The target is a DsrE family protein from Bacillales.

Target sequence: MKKVAIIIHASENEMGRALHGLLYAQELHDAKHDVKLYFDGMGTVWVKLFEDPSHMLNPLYKAVKATGVIAGICQSCASSFGVTEEVVSSGITPLAESEGHLSLEKLIAADYQIMIL

Starting minibinder sequence: GGPGEPTEEQVREVRYVARQLAQSKRYTEMFIEYLEERLEINRRERARAAAELRRSGSAEAARELARIQRMMALSRIMLAILYEGRKRLAAQ

Folding the sequences together gives this model.
Amino acid sequence: MKKVAIIIHASENEMGRALHGLLYAQELHDAKHDVKLYFDGMGTVWVKLFEDPSHMLNPLYKAVKATGVIAGICQSCASSFGVTEEVVSSGITPLAESEGHLSLEKLIAADYQIMIL
Amino acid sequence: GGPGEPTEEQVREVRYVARQLAQSKRYTEMFIEYLEERLEINRRERARAAAELRRSGSAEAARELARIQRMMALSRIMLAILYEGRKRLAAQ
């Protein structure tokens, strides 16, 4: 069993990168690894996009979300990109662990391999 | 392209996405079901947007109709790839 943290930074113009974040999270989860998926930086906009039932990746996102691997979203970044309301309605935990941001040190200290997309 | 037509970049992106999904029987079946349902919903939405455009003549109504048409065009492109993927996967 491996420990993997996937942190999505992909902008809204990089759907292929966001797609692979979801695919890798599902694959690693299915293989019984300890997987945590995060949205950070510009990637925080994907929560708004994916939660829209009309978005083309919505069914993959819902499948990944149902596994429980989505561990959080950077609070400061979500606020900066104007998606705080969508984060609240999504139920994804807003994280302000390090100066308003998601804590990378916490993941490294817990022996997570870090994959940034 | 016209206002209801996707750009070449958009088409290229959805083709790429669909090809990735079409490698998996699970995701191919999931997305075919989803996109067929979305197209049914979009047909009704298109009819309403077209009626509103006829009533109002507004630029907002025209933009909404064009948006729906672009979404439907992209969904059909994606479905074509997924149908071919399902056929290919069933032959294995």
């Amino acid at each position: 069993m491996k420990k993997v943290a996937i942190i999505i930074h992909a902008s809204e113009n990089e759907m292929g990168r966001a797609l692979h974040g979801l695919l890798y999270a599902q694959e690693l989860h299915d293989a019984k690894h300890d997987v945590k998926l995060y949205f950070d930086g510009m990637g925080t906009v994907w929560v708004k996009l994916f939660e829209d039932p009309s978005h083309m990746l919505n069914p993959l996102y819902k499948a990944v979300k149902a596994t429980g691997v989505i561990a959080g979203i950077c609070q400061s970044c979500a606020s900066s990109f104007g998606v705080t309301e969508e984060v609240v309605s999504s139920g994804i935990t807003p994280l302000a662990e390090s100066e308003g941001h998601l804590s990378l040190e916490k993941l490294i200290a817990a022996d997570y391999q870090i994959m940034i997309l | 392209g016209g206002p209801g037509e996707p750009t070449e970049e958009q088409v290229r992106e959805v083709r790429y996405v669909a090809r990735q999904l079409a490698q998996s029987k699970r995701y191919t079946e999931m997305f075919i079901e989803y996109l067929e349902e979305r197209l049914e919903i979009n047909r009704r939405e298109r009819a309403r947007a077209a009626a509103e455009l006829r009533r109002s003549g507004s630029a907002e109504a025209a933009r909404e109709l064009a948006r729906i048409q672009r979404m439907m065009a992209l969904s059909r492109i994606m479905l074509a790839i997924l149908y071919e993927g399902r056929k290919r996967l069933a032959a294995q």

All structures here are modelled, and every effect on binding comes from a calculation on the interface rather than from an experiment.

## E13→H

In the starting design, E13 on binder helix 1 lies against target M15 and hydrogen-bonds to its backbone. With E13→H, predicted affinity falls. The mutant cannot be placed reliably on the target, so its contacts are unknown. M15 begins a target helix, where exposed backbone amides often favor a negative charge that histidine cannot supply. The starting sequence remains the working design.

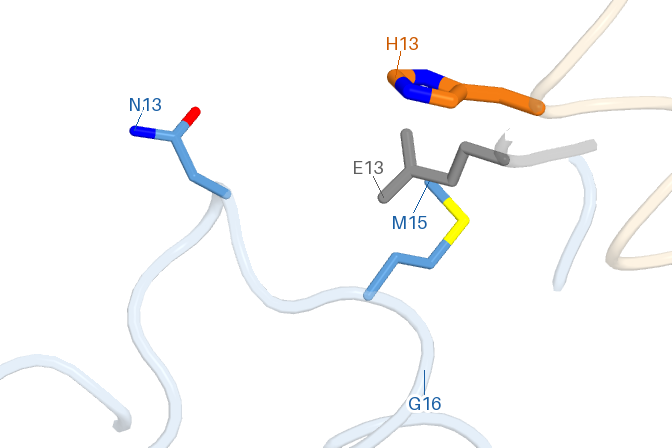
Binder E13→H beside target N13, M15 and G16, with the old side chain in gray, the new one in orange and target residues in blue. In every panel, a dashed line is a polar contact in that particular model; a bond that most other predictions lack is treated as absent in the text.

## Y34→W

Y34, on binder helix 2, hydrogen-bonds to the backbone of target loop residues P53, S54 and H55 and rests on target M56 and P59. Predicted binding is improved by Y34→W, and this mutant becomes the working design. Tryptophan gives up the hydrogen bonds but lies across target S54, H55, M56 and P59, while binder F31 loses touch with target L57. The broader ring probably covers enough of the loop to repay those losses.

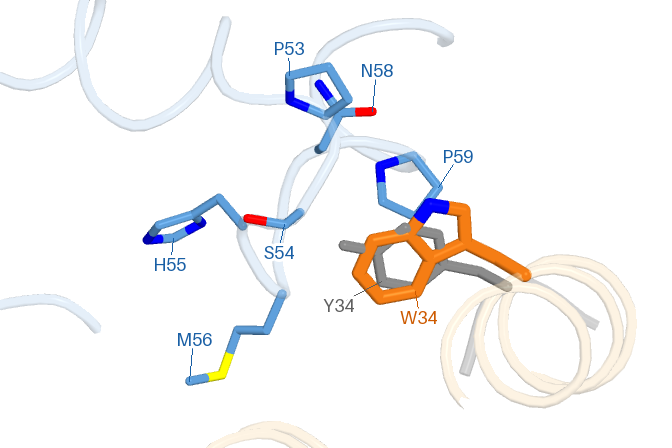
Binder Y34→W with target P53 through M56, N58 and P59.

## W34→H

The next replacement, W34→H, puts a smaller, more polar ring where the binder meets target S54, H55, M56 and P59. Computed binding goes down, so W34 stays. Histidine retains only target P59, although binder F31 regains target L57. In these surroundings it seems to surrender coverage of the loop without gaining a hydrogen bond.

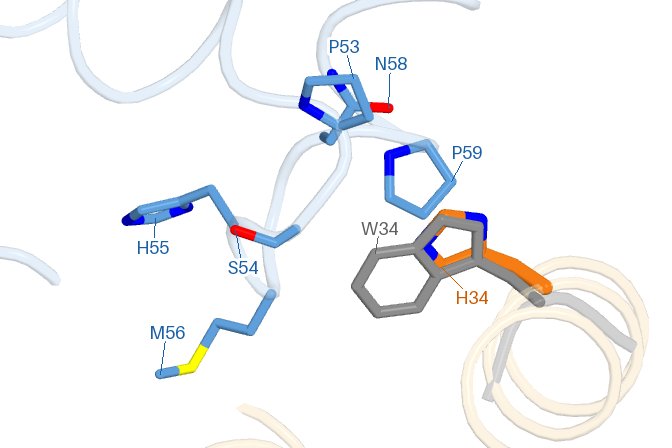
Binder W34→H alongside target P53 through M56, N58 and P59.

## M30→K

M30 of binder helix 2 sits against target P59. The M30→K mutant is expected to be a much weaker binder and is discarded. No dependable bound arrangement emerges for it. Lysine resembles methionine in length, but its charged tip is plausibly costly on this nonpolar part of the target.

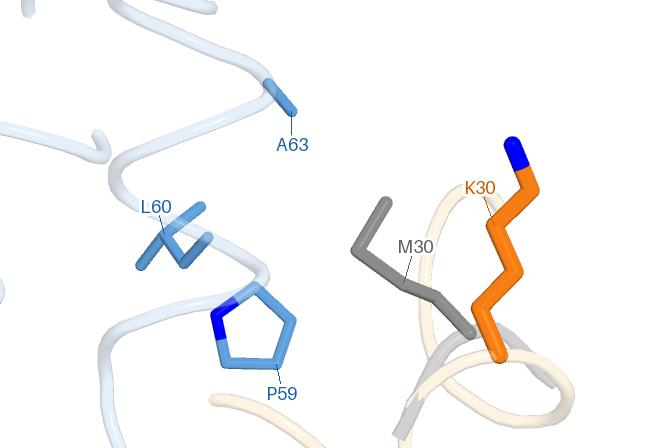
Binder M30→K near target P59, L60 and A63.

## W34→Y/M71→E

This mutant alters binder W34, which covers the target loop and P59, and M71 on binder helix 3, which only grazes target S54. It scores below the working design and is dropped. Y34 hydrogen-bonds to the backbone of target P53 and H55 and touches P59, while E71 remains marginal. The result agrees with the earlier advantage of tryptophan over tyrosine, though the glutamate may also contribute.

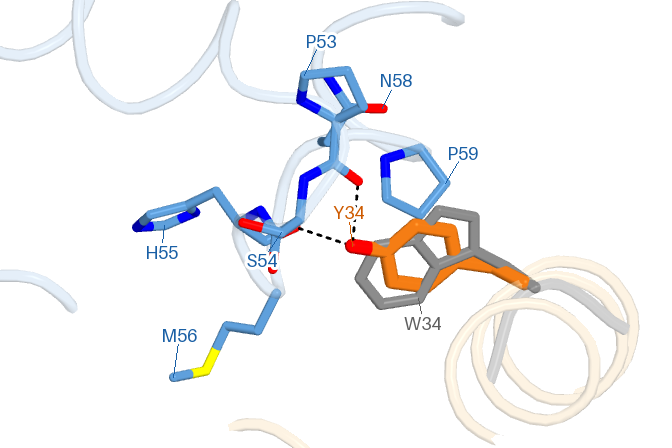
Binder W34→Y with target P53 through M56, N58 and P59.

## W34→H/M71→Q

The same binder residues, W34 on the target loop and M71 at the edge of target S54, now become histidine and glutamine. Predicted binding is reduced, and neither replacement is kept. H34 again touches only target P59. Q71 forms a hydrogen bond to the backbone of target S54, apparently too little to offset the loss already seen with histidine alone.

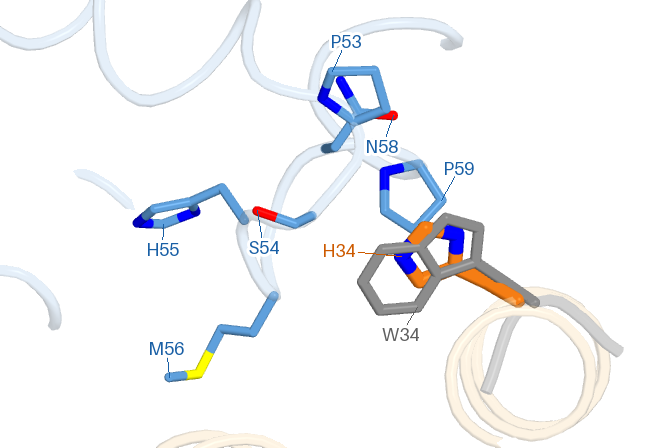
Binder W34→H shown with target P53 through M56, N58 and P59.

## F31→I/W34→H

Binder F31 lies on target P59 and L60, one helical turn from W34 and its contacts with the target loop. When both are replaced, predicted affinity rises sharply, and the pair enters the working design.

I31 touches only target P59, but H34 now hydrogen-bonds to the backbone of target H55 and rests on M56 and P59. Binder helix 1 also shifts its contacts: E13 gains hydrogen bonds to the backbone of target M15 and G16, and V17 trades target M56 for M15. Since W34→H alone lowers predicted affinity, I31 makes the difference when histidine is present. Removing the bulky phenyl ring may let both helices settle more favorably. Isoleucine is not tested beside W34, so its value there is unknown.

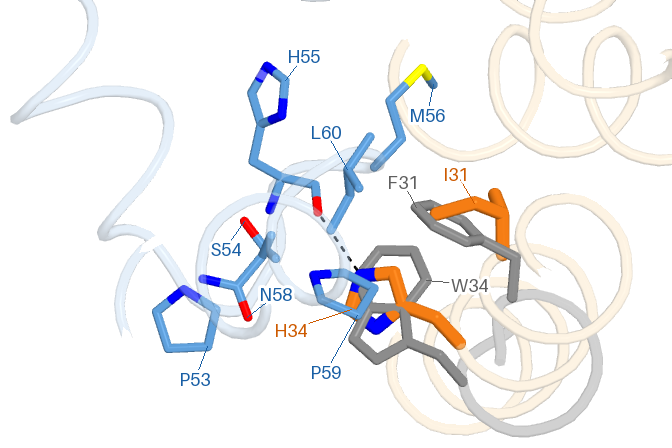
Binder F31→I/W34→H with target P53 through M56 and N58 through L60.

## M30→I

Binder M30 now contacts both P59 and L60 of the target. The M30→I mutant scores below the working design, which keeps its methionine. Isoleucine holds target P59 but loses L60. Together with the lysine result, this suggests that the position needs both nonpolar character and the reach of a flexible, unbranched chain.

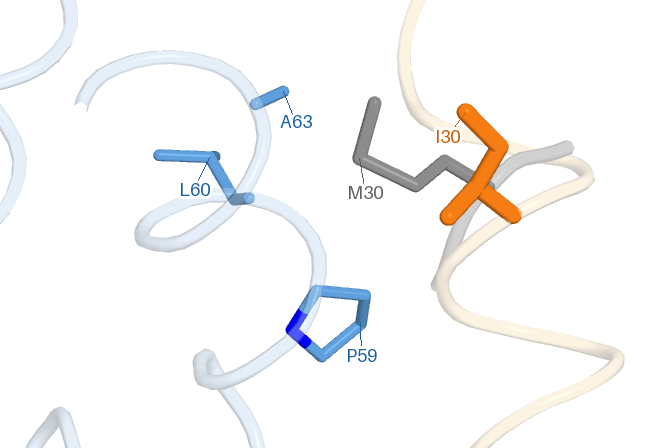
Binder M30→I near target P59, L60 and A63.

## V14→A/M71→Y

V14 on binder helix 1 leans on target M56, whereas binder M71 just brushes target S54. Computed binding goes down with V14→A/M71→Y, and the pair is rejected. A14 has no persistent target contact, and Y71 hydrogen-bonds to the backbone of target S54. Binder E13 also loses its bond to target G16, and binder V17 parts from target L57. Poorer enclosure of target M56 is a plausible cause, but the two replacements cannot be separated.

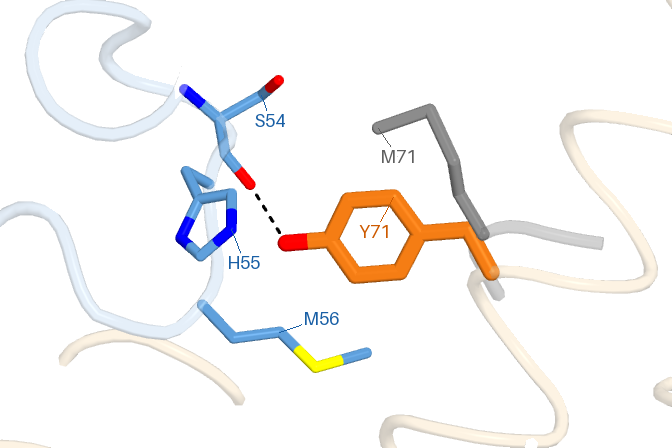
Binder M71→Y next to target S54, H55 and M56.

## R67→K

R67 on binder helix 3 makes no lasting contact with the target. Predicted binding is essentially unchanged by R67→K, and arginine is retained. Lysine also stays clear of the target, and the loss of a contact between binder V17 and target L57 has no evident cost. Little effect is unsurprising when charge is conserved away from the interface.

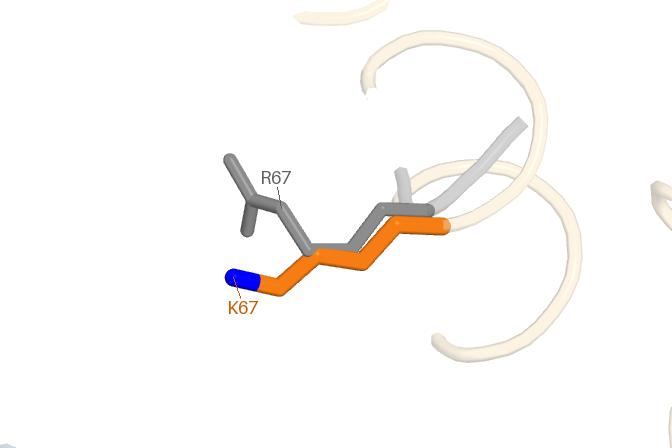
Binder R67→K, with no target residue close enough to draw.

## M71→Q

Here binder M71, at the fringe of target S54, is replaced on its own. The mutant scores about level with the working design and is not adopted. Q71 does hydrogen-bond to target S54, but a peripheral bond of this kind probably gains little over bonding to water.

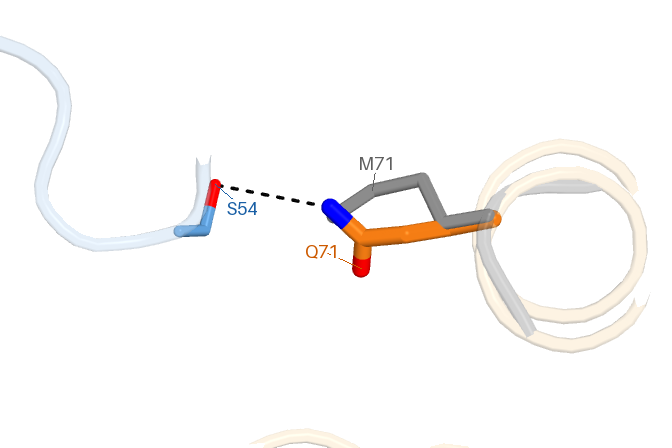
Binder M71→Q beside target S54.

## E13→D/M71→Q

Binder E13 lies against target E14 and M15 and hydrogen-bonds to the backbone of M15 and G16. It is shortened to aspartate while binder M71, skimming target S54, becomes glutamine. Computed binding holds steady, and the working design stands.

D13 only grazes target N13 and M15, and Q71 scarcely reaches target S54. Binder Y16 gains a hydrogen bond to target H20, which binder Q20 no longer touches. The glutamate's hydrogen bonds thus appear dispensable in this mutant, perhaps because the negative charge remains or because the new bond compensates.

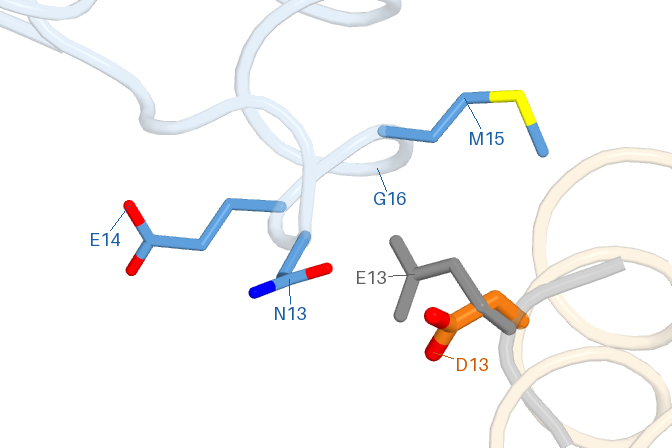
Binder E13→D with target N13, E14, M15 and G16.

## Q20→Y/R38→Q

Q20 on binder helix 1 contacts target L19 and H20, and R38 on binder helix 2 rests on target S54. With Q20→Y/R38→Q, predicted affinity hardly moves, so neither is carried forward. Y20 lies on target H20 and L23, and Q38 still meets S54. Binder E9, V14 and Y16 gain contacts with target N13, M15 and H20, respectively, while binder E13 stops packing against M15. These changes may simply balance.

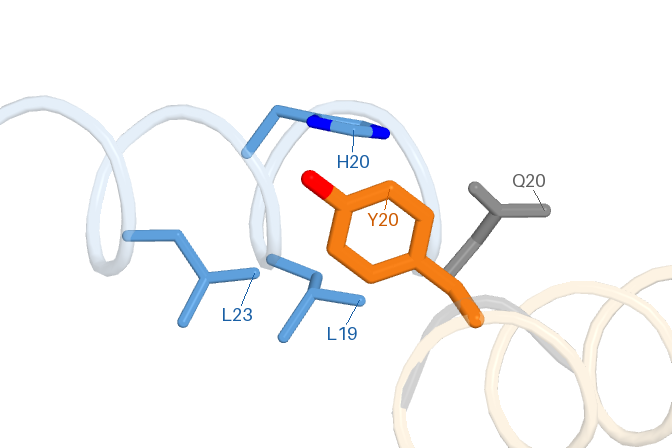
Binder Q20→Y among target L19, H20 and L23.

## E33→D

Binder E33 belongs to helix 2 but has no stable contact with the target. E33→D leaves predicted binding about where it was, and glutamate stays. Aspartate is likewise uninvolved, which suggests that side-chain length matters little here.

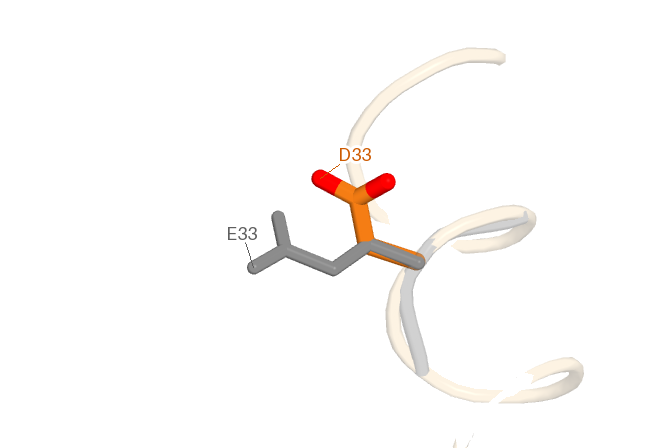
Binder E33→D, with no target residue near enough to show.

## E13→V/L21→M

This mutant replaces binder E13, which engages target E14, M15 and G16, and binder L21 on helix 1, which lightly touches target L19, L57 and L60. Predicted affinity falls steeply, and both replacements are discarded.

V13 keeps only a nonpolar contact with target M15. M21 settles against target L19, L23 and L60, but binder V17 loses target L57 and binder L35 loses target M56. Removal of the acidic group would fit the histidine and aspartate results, although the longer methionine might also displace its neighbors.

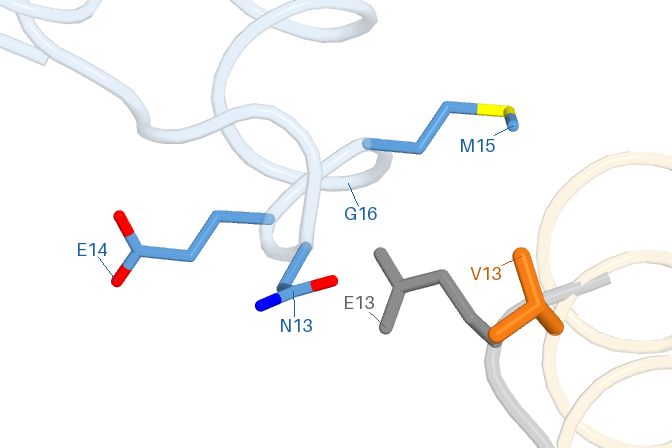
Binder E13→V with target N13, E14, M15 and G16.

## A73→P

A73 lies in binder helix 3 and has no regular partner on the target. Predicted binding is much the same after A73→P, which is not retained. P73 makes no persistent target contact either. Proline usually disrupts helices, so this result should not be read as evidence that the fold is equally stable.

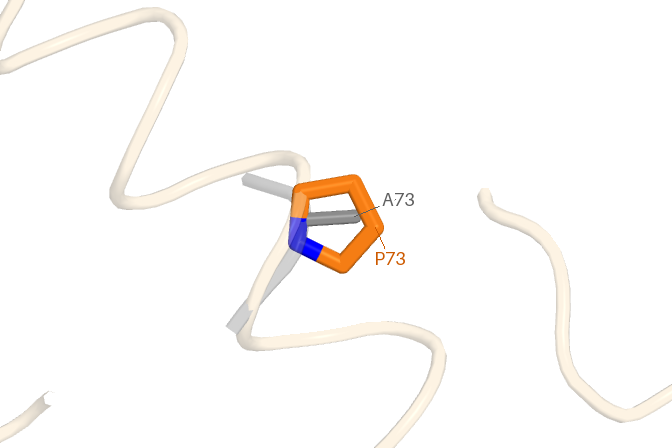
Binder A73→P, with no target residue within drawing range.

## The final design

The best design overall is the F31→I/W34→H mutant, which differs from the start by F31→I/Y34→H. It is expected to be a much stronger binder than the starting design, and its interface is modelled with confidence.

Final sequence: GGPGEPTEEQVREVRYVARQLAQSKRYTEMIIEHLEERLEINRRERARAAAELRRSGSAEAARELARIQRMMALSRIMLAILYEGRKRLAAQ

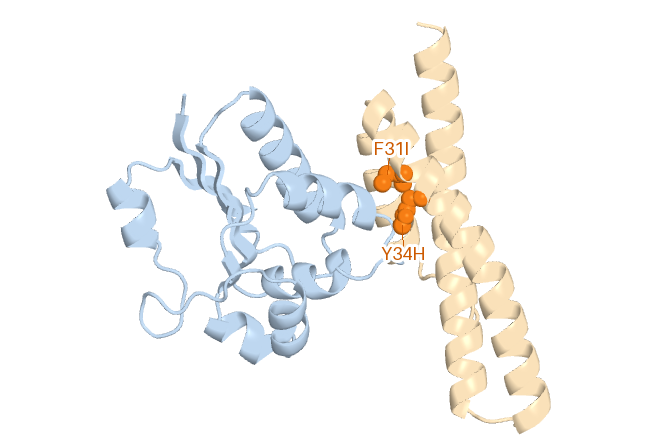
The final complex, with the target in pale blue, the binder in pale orange and side chains that differ from the start as orange spheres.

The predictions favor nonpolar coverage of target M56, P59 and L60. Binder M30 supplies a long, flexible side chain, for which lysine and isoleucine are poorer substitutes. Binder I31 works with H34, which bonds to the target loop's backbone; beside F31, tryptophan is preferred instead, so these positions are best chosen together. Binder V14, L35 and M78 surround target M56, and the only mutant that shrinks V14 scores lower, albeit with another replacement present.

At the start of the target helix bearing M15 and G16, the predictions favor an acidic residue at binder position 13 and argue against histidine and probably valine. Binder Y16, V17 and Y27 cover further target surface, and binder R26 forms a salt bridge with target D30, though their importance is untested. The replacements tried at binder positions 20, 33, 38, 67, 71 and 73 bring no predicted gain, even where they add a hydrogen bond at the rim of the interface.